Designing a minibinder against a bacterial acyltransferase

The target is an acyltransferase from Gammaproteobacteria, or possibly one domain of it. Its site consists mostly of beta strands near the start of the chain, which offer backbone hydrogen bonds alongside hydrophobic side chains.

Target sequence: MSNVTIYSETSITVGDNTLLGAGVKIWDTDFHSLDAKIRMTPGDRGVSAAISIGKNCFIGAGSMILKGVSIGDNAVIGAGSVVAKDVPDNEVWAGNPCRFIKKICP

Starting binder, 65 residues: SPPDLATVEIYRKGEYARIELRPGERLVVPFKDGSVEAERTEDTLTLTFRDVKGETNTIKFLLAQ

Here is the predicted structure of the unmutated complex.
């Protein structure tokens, strides 16, 4: 399976030399409201917020990058991760929910 | 091994495109605010987003089994 899904309601930017694994999804929106009553209405929509991924990153296969996330330069995201909050430069993060694993030393 | 067919779905500000590429294929899909060029090699898929000012942003995927 090699589906790549990009949902850009506001903005998605990726820095130079960043490489993403197969099956990565980048969604800058919730799609739908978190409020069940609103979801049942014709005007339903989710919150959107820009995604920024830095330079020289590696995003492991099957990961999801969620709305409003900033991933710093040289970061590594382990395969199958769900990135729901910012990742600093030069760090390895992984998991669902994504969490710090280690610092990358120059 | 990479798949015979790579599928990309792009949702951009109310527009939708579905792209299917075999190795060596390339195509450009227009959007109201620019375009996306998709290019596939044996083991990579490269998406180049171009805005109305001509500025580009490139996303490169490894296609692996």
């Amino acid at each position: 399976m090699s589906n790549v899904t990009i949902y850009s309601e506001t903005s998605i930017t990726v820095g130079d030399n960043t490489l993403l694994g197969a099956g990565v999804k980048i969604w800058d929106t919730d799609f739908h409201s978190l409020d069940a009553k609103i979801r049942m209405t014709p005007g339903d929509r989710g919150v959107s917020a820009a995604i920024s991924i830095g330079k020289n990153c590696f995003i492991g296969a099957g990961s999801m990058i969620l709305k409003g996330v900033s991933i710093g330069d040289n970061a590594v995201i382990g395969a199958g991760s769900v990135v729901a909050k910012d990742v600093p430069d030069n760090e390895v993060w992984a998991g669902n929910p994504c969490r710090f694993i280690k610092k990358i030393c120059p | 091994s990479p798949p015979d067919l790579a599928t990309v779905e792009i949702y951009r500000k109310g527009e939708y495109a579905r792209i299917e590429l075999r190795p060596g294929e390339r195509l450009v899909v227009p959007f109201k605010d620019g375009s996306v060029e998709a290019e596939r090699t044996e083991d990579t898929l490269t998406l180049t987003f171009r805005d109305v000012k001509g500025e580009t942003n490139t996303i490169k995927f490894l296609l692996a089994q």

The binder's first strand pairs with the backbone of target V4, I6 and S8, and its sixth with that of target L20 and A22. Each candidate makes swaps in the parent, the best design so far. Every structure here is predicted, and every binding outcome is inferred from those structures rather than measured.

What does E9S/L47W do, when binder E9 pairs with the backbone of target V4 and I6, and binder L47 grazes target I6? Computed binding goes down, and the parent stays. The binder can no longer be placed on the target with confidence. A bulky tryptophan may crowd the interface, or serine may support the strand poorly, but the effects cannot be separated.

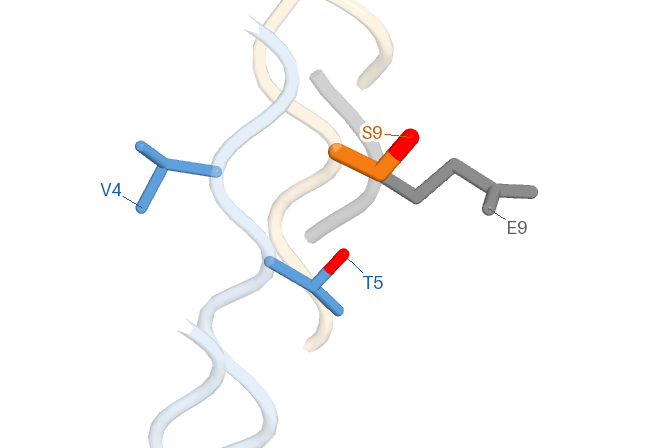
E9S is shown beside target V4 and T5, with the old side chain gray, the new one orange and target residues blue. Throughout, dashed lines are the polar contacts of just the one model drawn; the discussion ignores those that don't recur across predictions.

How does T7V/L27R fare, given that binder T7 lies against target N3 and pairs with target V4, while binder L27 has no lasting target contact? The pair is predicted to strengthen binding and becomes the parent. Binder V7 keeps those contacts and adds a backbone hydrogen bond to target S2, while R27 stays off the target. Valine suits strands and may steady the pairing, though either swap could be responsible.

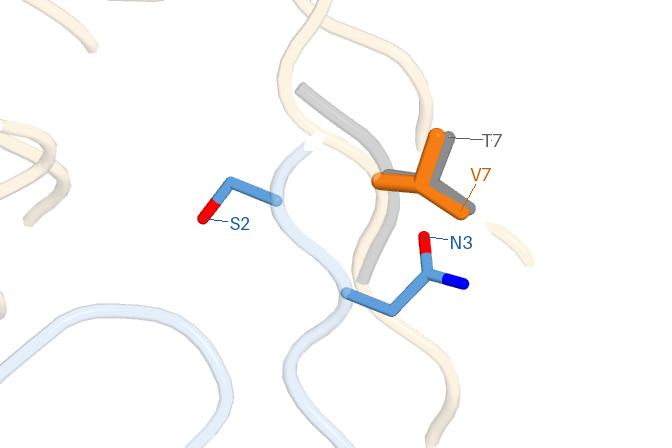
T7V is shown with target S2 and N3.

Does E55R matter, reversing a charge on the binder's sixth strand where there is no steady target contact? Computed binding is about the same, so the parent stays. The arginine finds no partner on the target either.

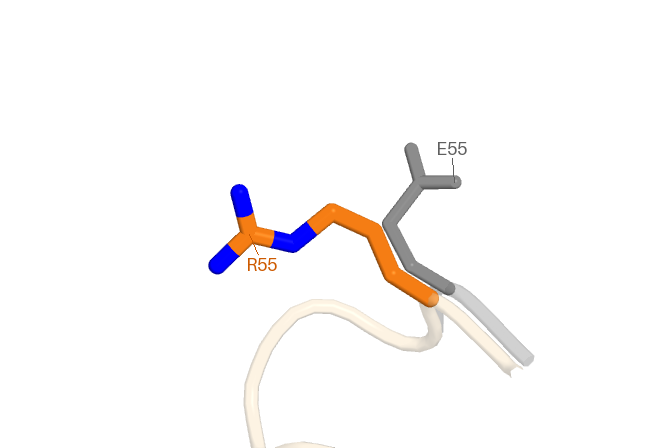
E55R is shown with no target residue close enough to draw.

What about V29L, which enlarges a third-strand binder residue that does not engage the target? It is predicted to weaken binding and is dropped. Leucine makes no steady target contact, and binder V8 loses its contact with target V4. The larger side chain may shift the binder's own packing, but that is an inference.

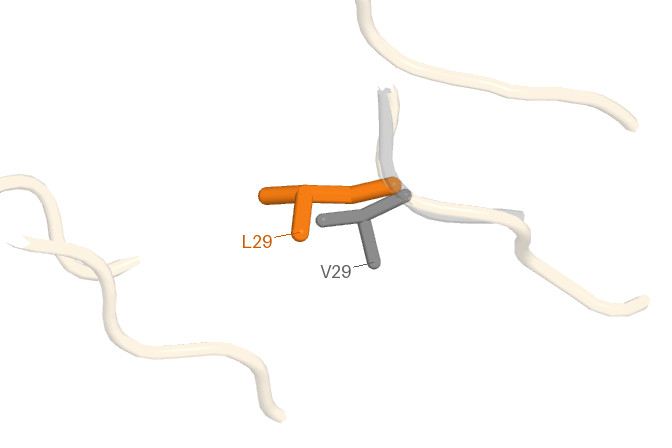
V29L is shown with no target residue in drawing range.

What follows from I10L/D33R, where binder I10 brushes target I6 and binder D33 sits in a loop off the interface? Computed binding falls, and neither swap is kept. Binder L10 rests against target I6, and binder K13 gains a backbone bond to target S8 as binder R12 loses a hydrogen bond there. These contacts do not explain the drop or show which swap causes it.

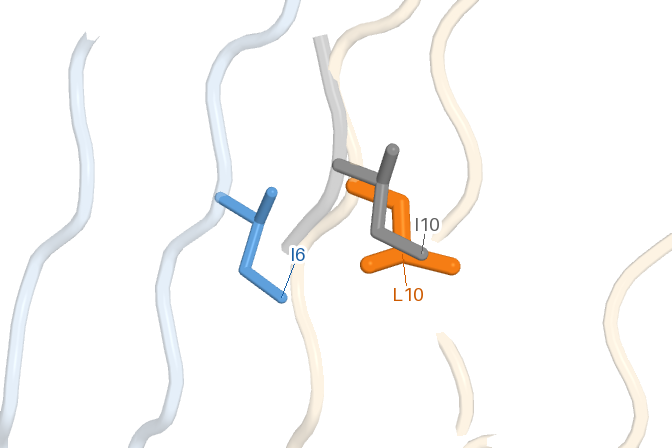
I10L is shown with target I6.

Does R40L, which removes a charge from the binder's fourth strand at a position without target contact, change anything? Predicted binding holds level, and the parent stays. Leucine also stays clear of the target. Elsewhere, binder L5 gains contacts with target M1 and S2, and binder L63 with target S2, while binder V8 leaves target V4. Extra contacts need not add up to a predicted gain.

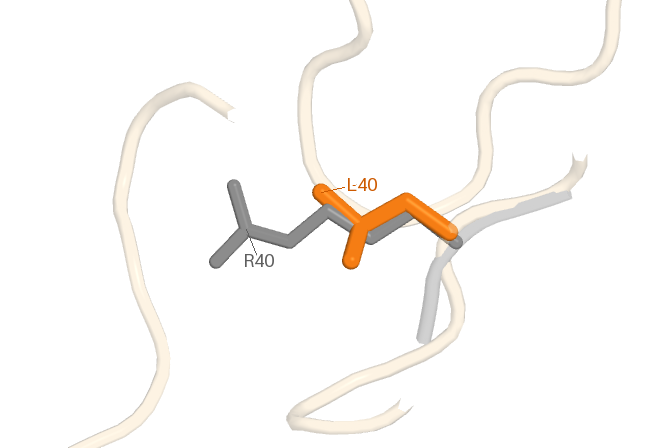
R40L is shown with no target residue near enough to include.

How does Y11V/K60V turn out, when binder Y11 lies across target T5 and Y7, binder K60 leans on target L19, and both make backbone bonds? This candidate is predicted to weaken binding and is set aside. The backbone bonds survive, as do the contacts with target Y7 and L19, but that with T5 goes. Binder K13 bonds to target S8, and binder F61 reaches target I6. Valine may be too short at one or both positions.

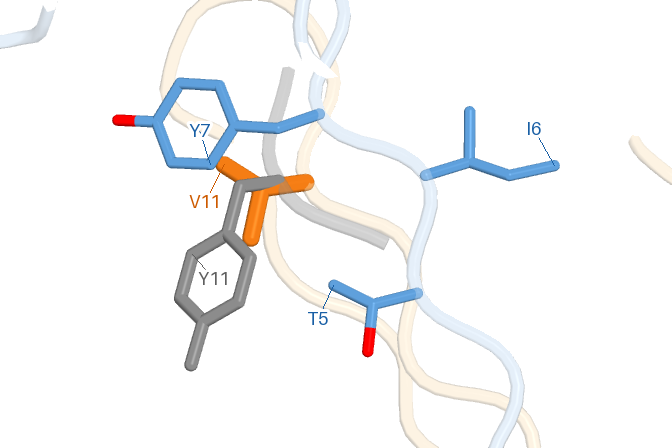
Y11V is shown with target T5, I6 and Y7.

What happens when F61Y adds a hydroxyl to the binder ring that sits against target V4 and L20? Computed binding hardly moves, and the parent keeps F61. Tyrosine touches the same residues, suggesting that the ring does the work and the hydroxyl is tolerated.

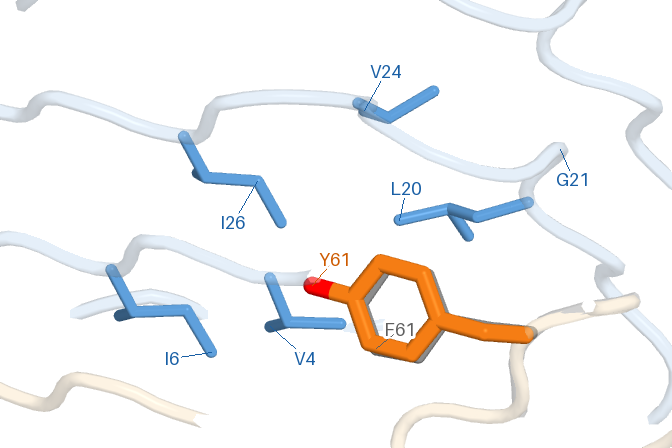
F61Y is shown with target V4, I6, L20, G21, V24 and I26.

What of I10V/Y11L, which changes both the binder's light touch on target I6 and its ring over target T5 and Y7? Computed binding goes down, leaving the parent in place. Binder V10 still only skims target I6, while L11 keeps its backbone bonds and target Y7 but misses T5. Binder V8 also loses target V4, and binder R12 loses a hydrogen bond to target S8. Smaller side chains may loosen this strand's fit, though neither swap is isolated.

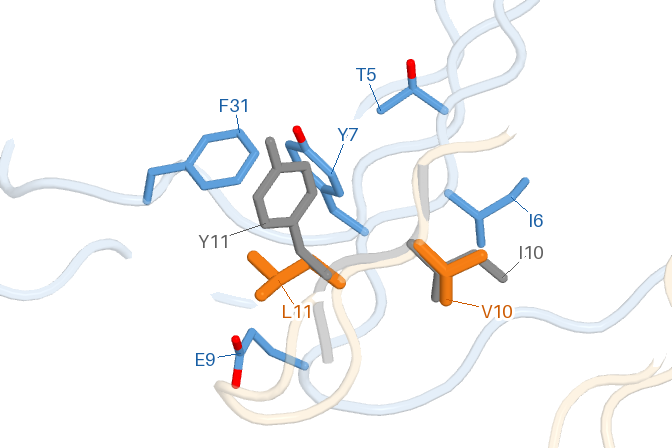
Y11L and I10V are shown with target T5, I6, Y7, E9 and F31.

Where does R12I/N57H lead, given that binder R12 hydrogen-bonds to target S8, and binder N57 touches target T13 and bonds to the backbone of target V14? Predicted binding is essentially unchanged, so the parent stays. Histidine preserves asparagine's contacts and also rests on target V14. Isoleucine cannot make arginine's side-chain bonds, but binder K13 picks up a backbone bond to target S8. Binder Y11 loses target T5 and binder I59 loses target L20, so gains and losses may cancel.

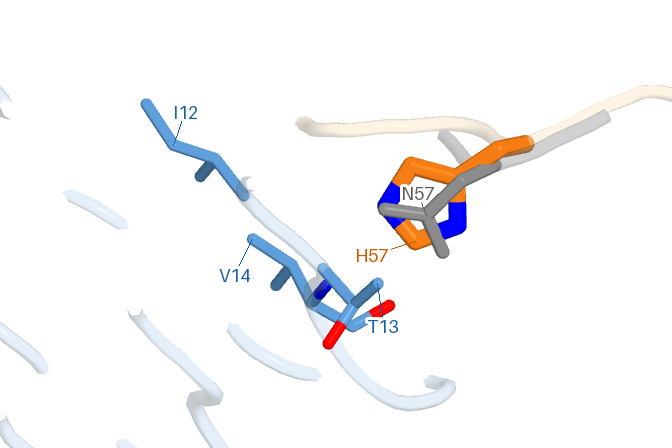
N57H is shown with target I12, T13 and V14.

What does V7I/F61L do, when binder V7 contacts target S2, N3 and V4, and binder F61 spans target V4 and L20? It is predicted to weaken binding and is not kept. Binder I7 and P3 reach target M1, but L61 holds only target L20. Binder V8, N57 and K60 also lose their packing with target V4, T13 and L19, respectively. Removing the ring plausibly loosens the sixth strand, although V7I may contribute.

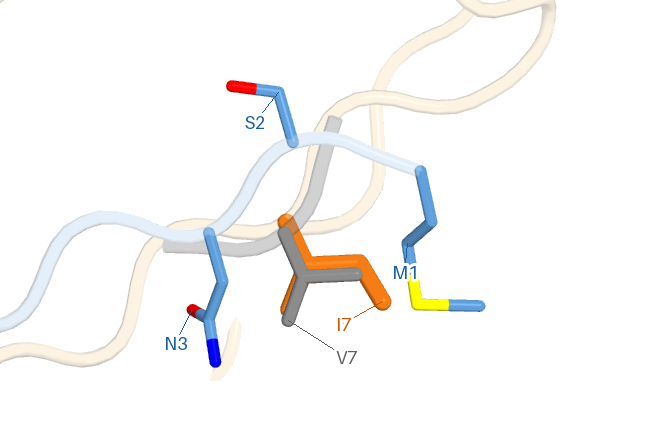
V7I is shown with target M1, S2 and N3.

How does N57A fare, placing a methyl group where the binder's amide meets target T13 and the backbone of V14? Computed binding drops, and N57 stays. Alanine makes no steady target contact. Since histidine keeps these contacts in a candidate with level predicted binding, the position probably needs reach and a hydrogen-bond donor.

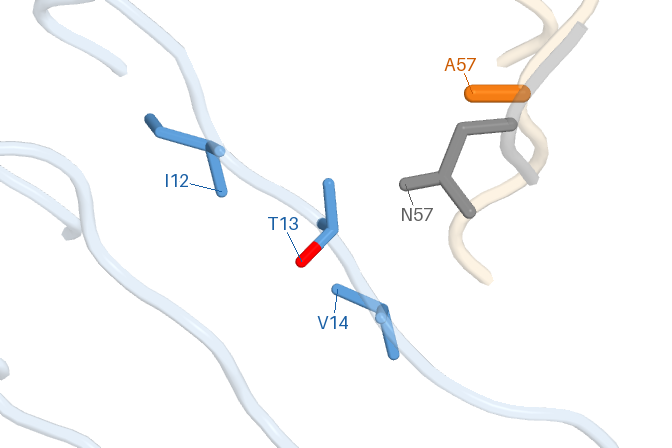
N57A is shown with target I12, T13 and V14.

What if K60Y puts a ring where the binder's lysine lies along target L19 and pairs with target L20? The swap is predicted to weaken binding and is discarded. The backbone bond remains, but the contact with target L19 disappears, while binder R12 settles against target S8. Lysine's flexible carbon chain may fit against that leucine in a way a rigid ring cannot.

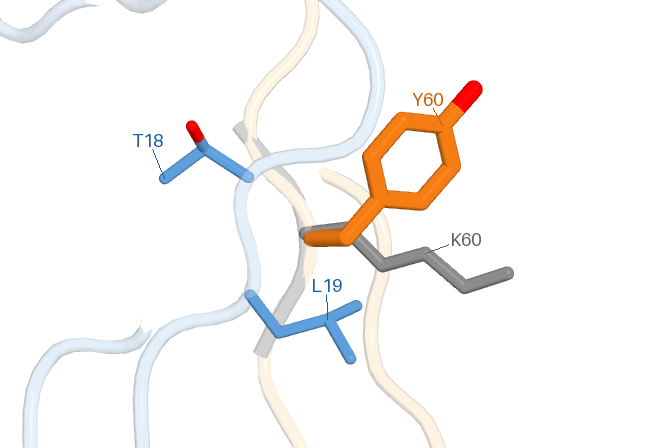
K60Y is shown with target T18 and L19.

What comes of A6R/L63F, when binder A6 just grazes target S2, and binder L63 grazes target S2 and A22? Computed binding goes down, and the parent stands. Binder R6 now meets target N3, F63 rests on target A22, and F61 reaches target I6. These added contacts do not explain the decline.

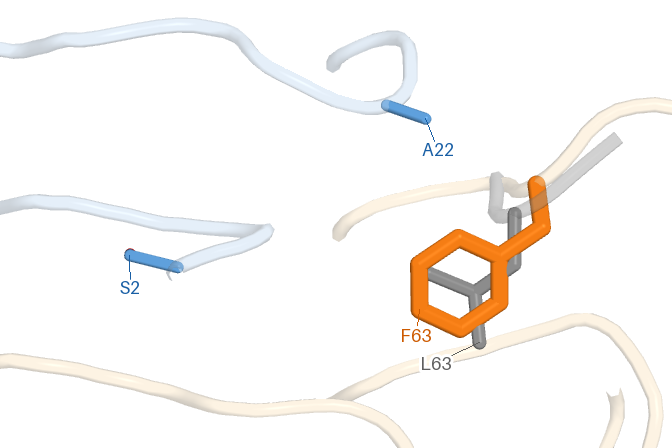
L63F is shown with target S2 and A22.

How about E9D/Y11M, where binder E9 pairs with target V4 and I6, and binder Y11 pairs with target I6 and S8 while covering T5 and Y7? Computed binding goes up, and this becomes the parent. The pairing holds, binder D9 adds a hydrogen bond to target S2, and M11 keeps target Y7 without T5. Binder V7 and K13 gain bonds to target N3 and S8, respectively, and F61 reaches target I6, while R12 loses a bond to target S8. Valine and leucine also give up target T5, so that loss alone cannot decide the outcome. Methionine's flexibility or aspartate's new bond may help.

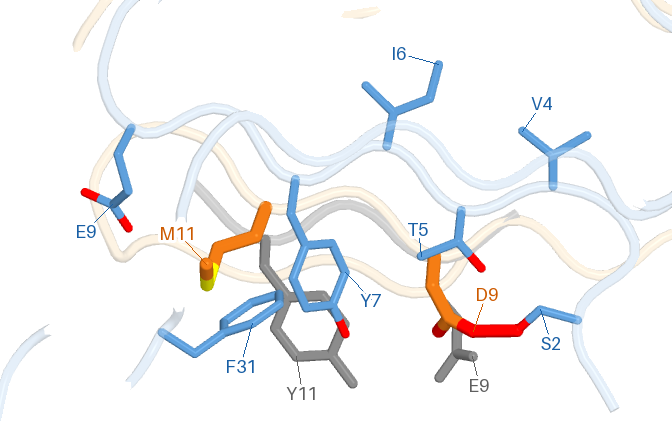
Y11M and E9D are shown with target S2, V4, T5, I6, Y7, E9 and F31.

What does I10L do alone, replacing the binder isoleucine that brushes target I6? It is predicted to strengthen binding and is carried forward. Leucine only skims target I6 and Y7, but binder M11 now nestles against target S8 and binder Y16 against target Y7, suggesting an indirect benefit. The earlier decline with I10L/D33R may therefore stem from D33R, although the parent has also changed.

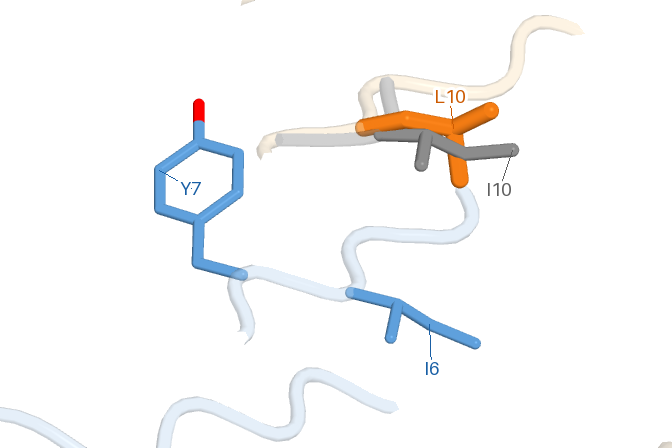
I10L is shown with target I6 and Y7.

The best design overall carries T7V/E9D/I10L/Y11M/L27R. Its computed binding is far better than the starting binder's, and its interface is predicted with confidence.

Final sequence: SPPDLAVVDLMRKGEYARIELRPGERRVVPFKDGSVEAERTEDTLTLTFRDVKGETNTIKFLLAQ

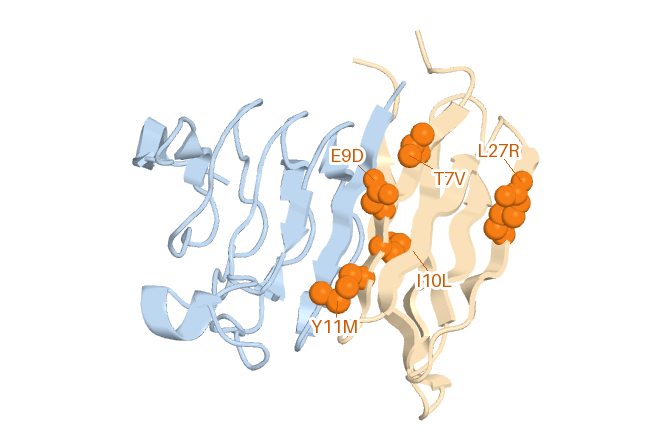
The final complex is shown with the target pale blue, the binder pale orange and the side chains that differ from the start as orange spheres.

For this target, the predictions favor backbone pairing along two binder strands. Binder positions 7, 9, 11 and 13 pair with target V4, I6 and S8, while positions 60 and 62 pair with target L20 and A22. Hydrophobic binder residues V8, L45, F49, I59, F61 and L62 cover target V4, I6, V14, L19 and L20.

On the binder's first strand, they favor leucine at 10 in the company of valine at 7, aspartate at 9 and methionine at 11. Those companions are never tested alone, and the bonds to target S2 do not persist in the final model. On the sixth strand, they favor a hydrogen-bond donor at 57, a side chain such as lysine that lies along target L19 at 60, and an aromatic ring at 61.

The predictions disfavor alanine at binder position 57, tyrosine at 60 and leucine at 29. Paired swaps cast less certain doubt on valine or leucine at 11, leucine at 61, arginine at 33, and the combinations E9S/L47W and A6R/L63F. Extra contacts at the rim bring no dependable predicted gain, so the paired strands and the hydrophobic surface between them come first.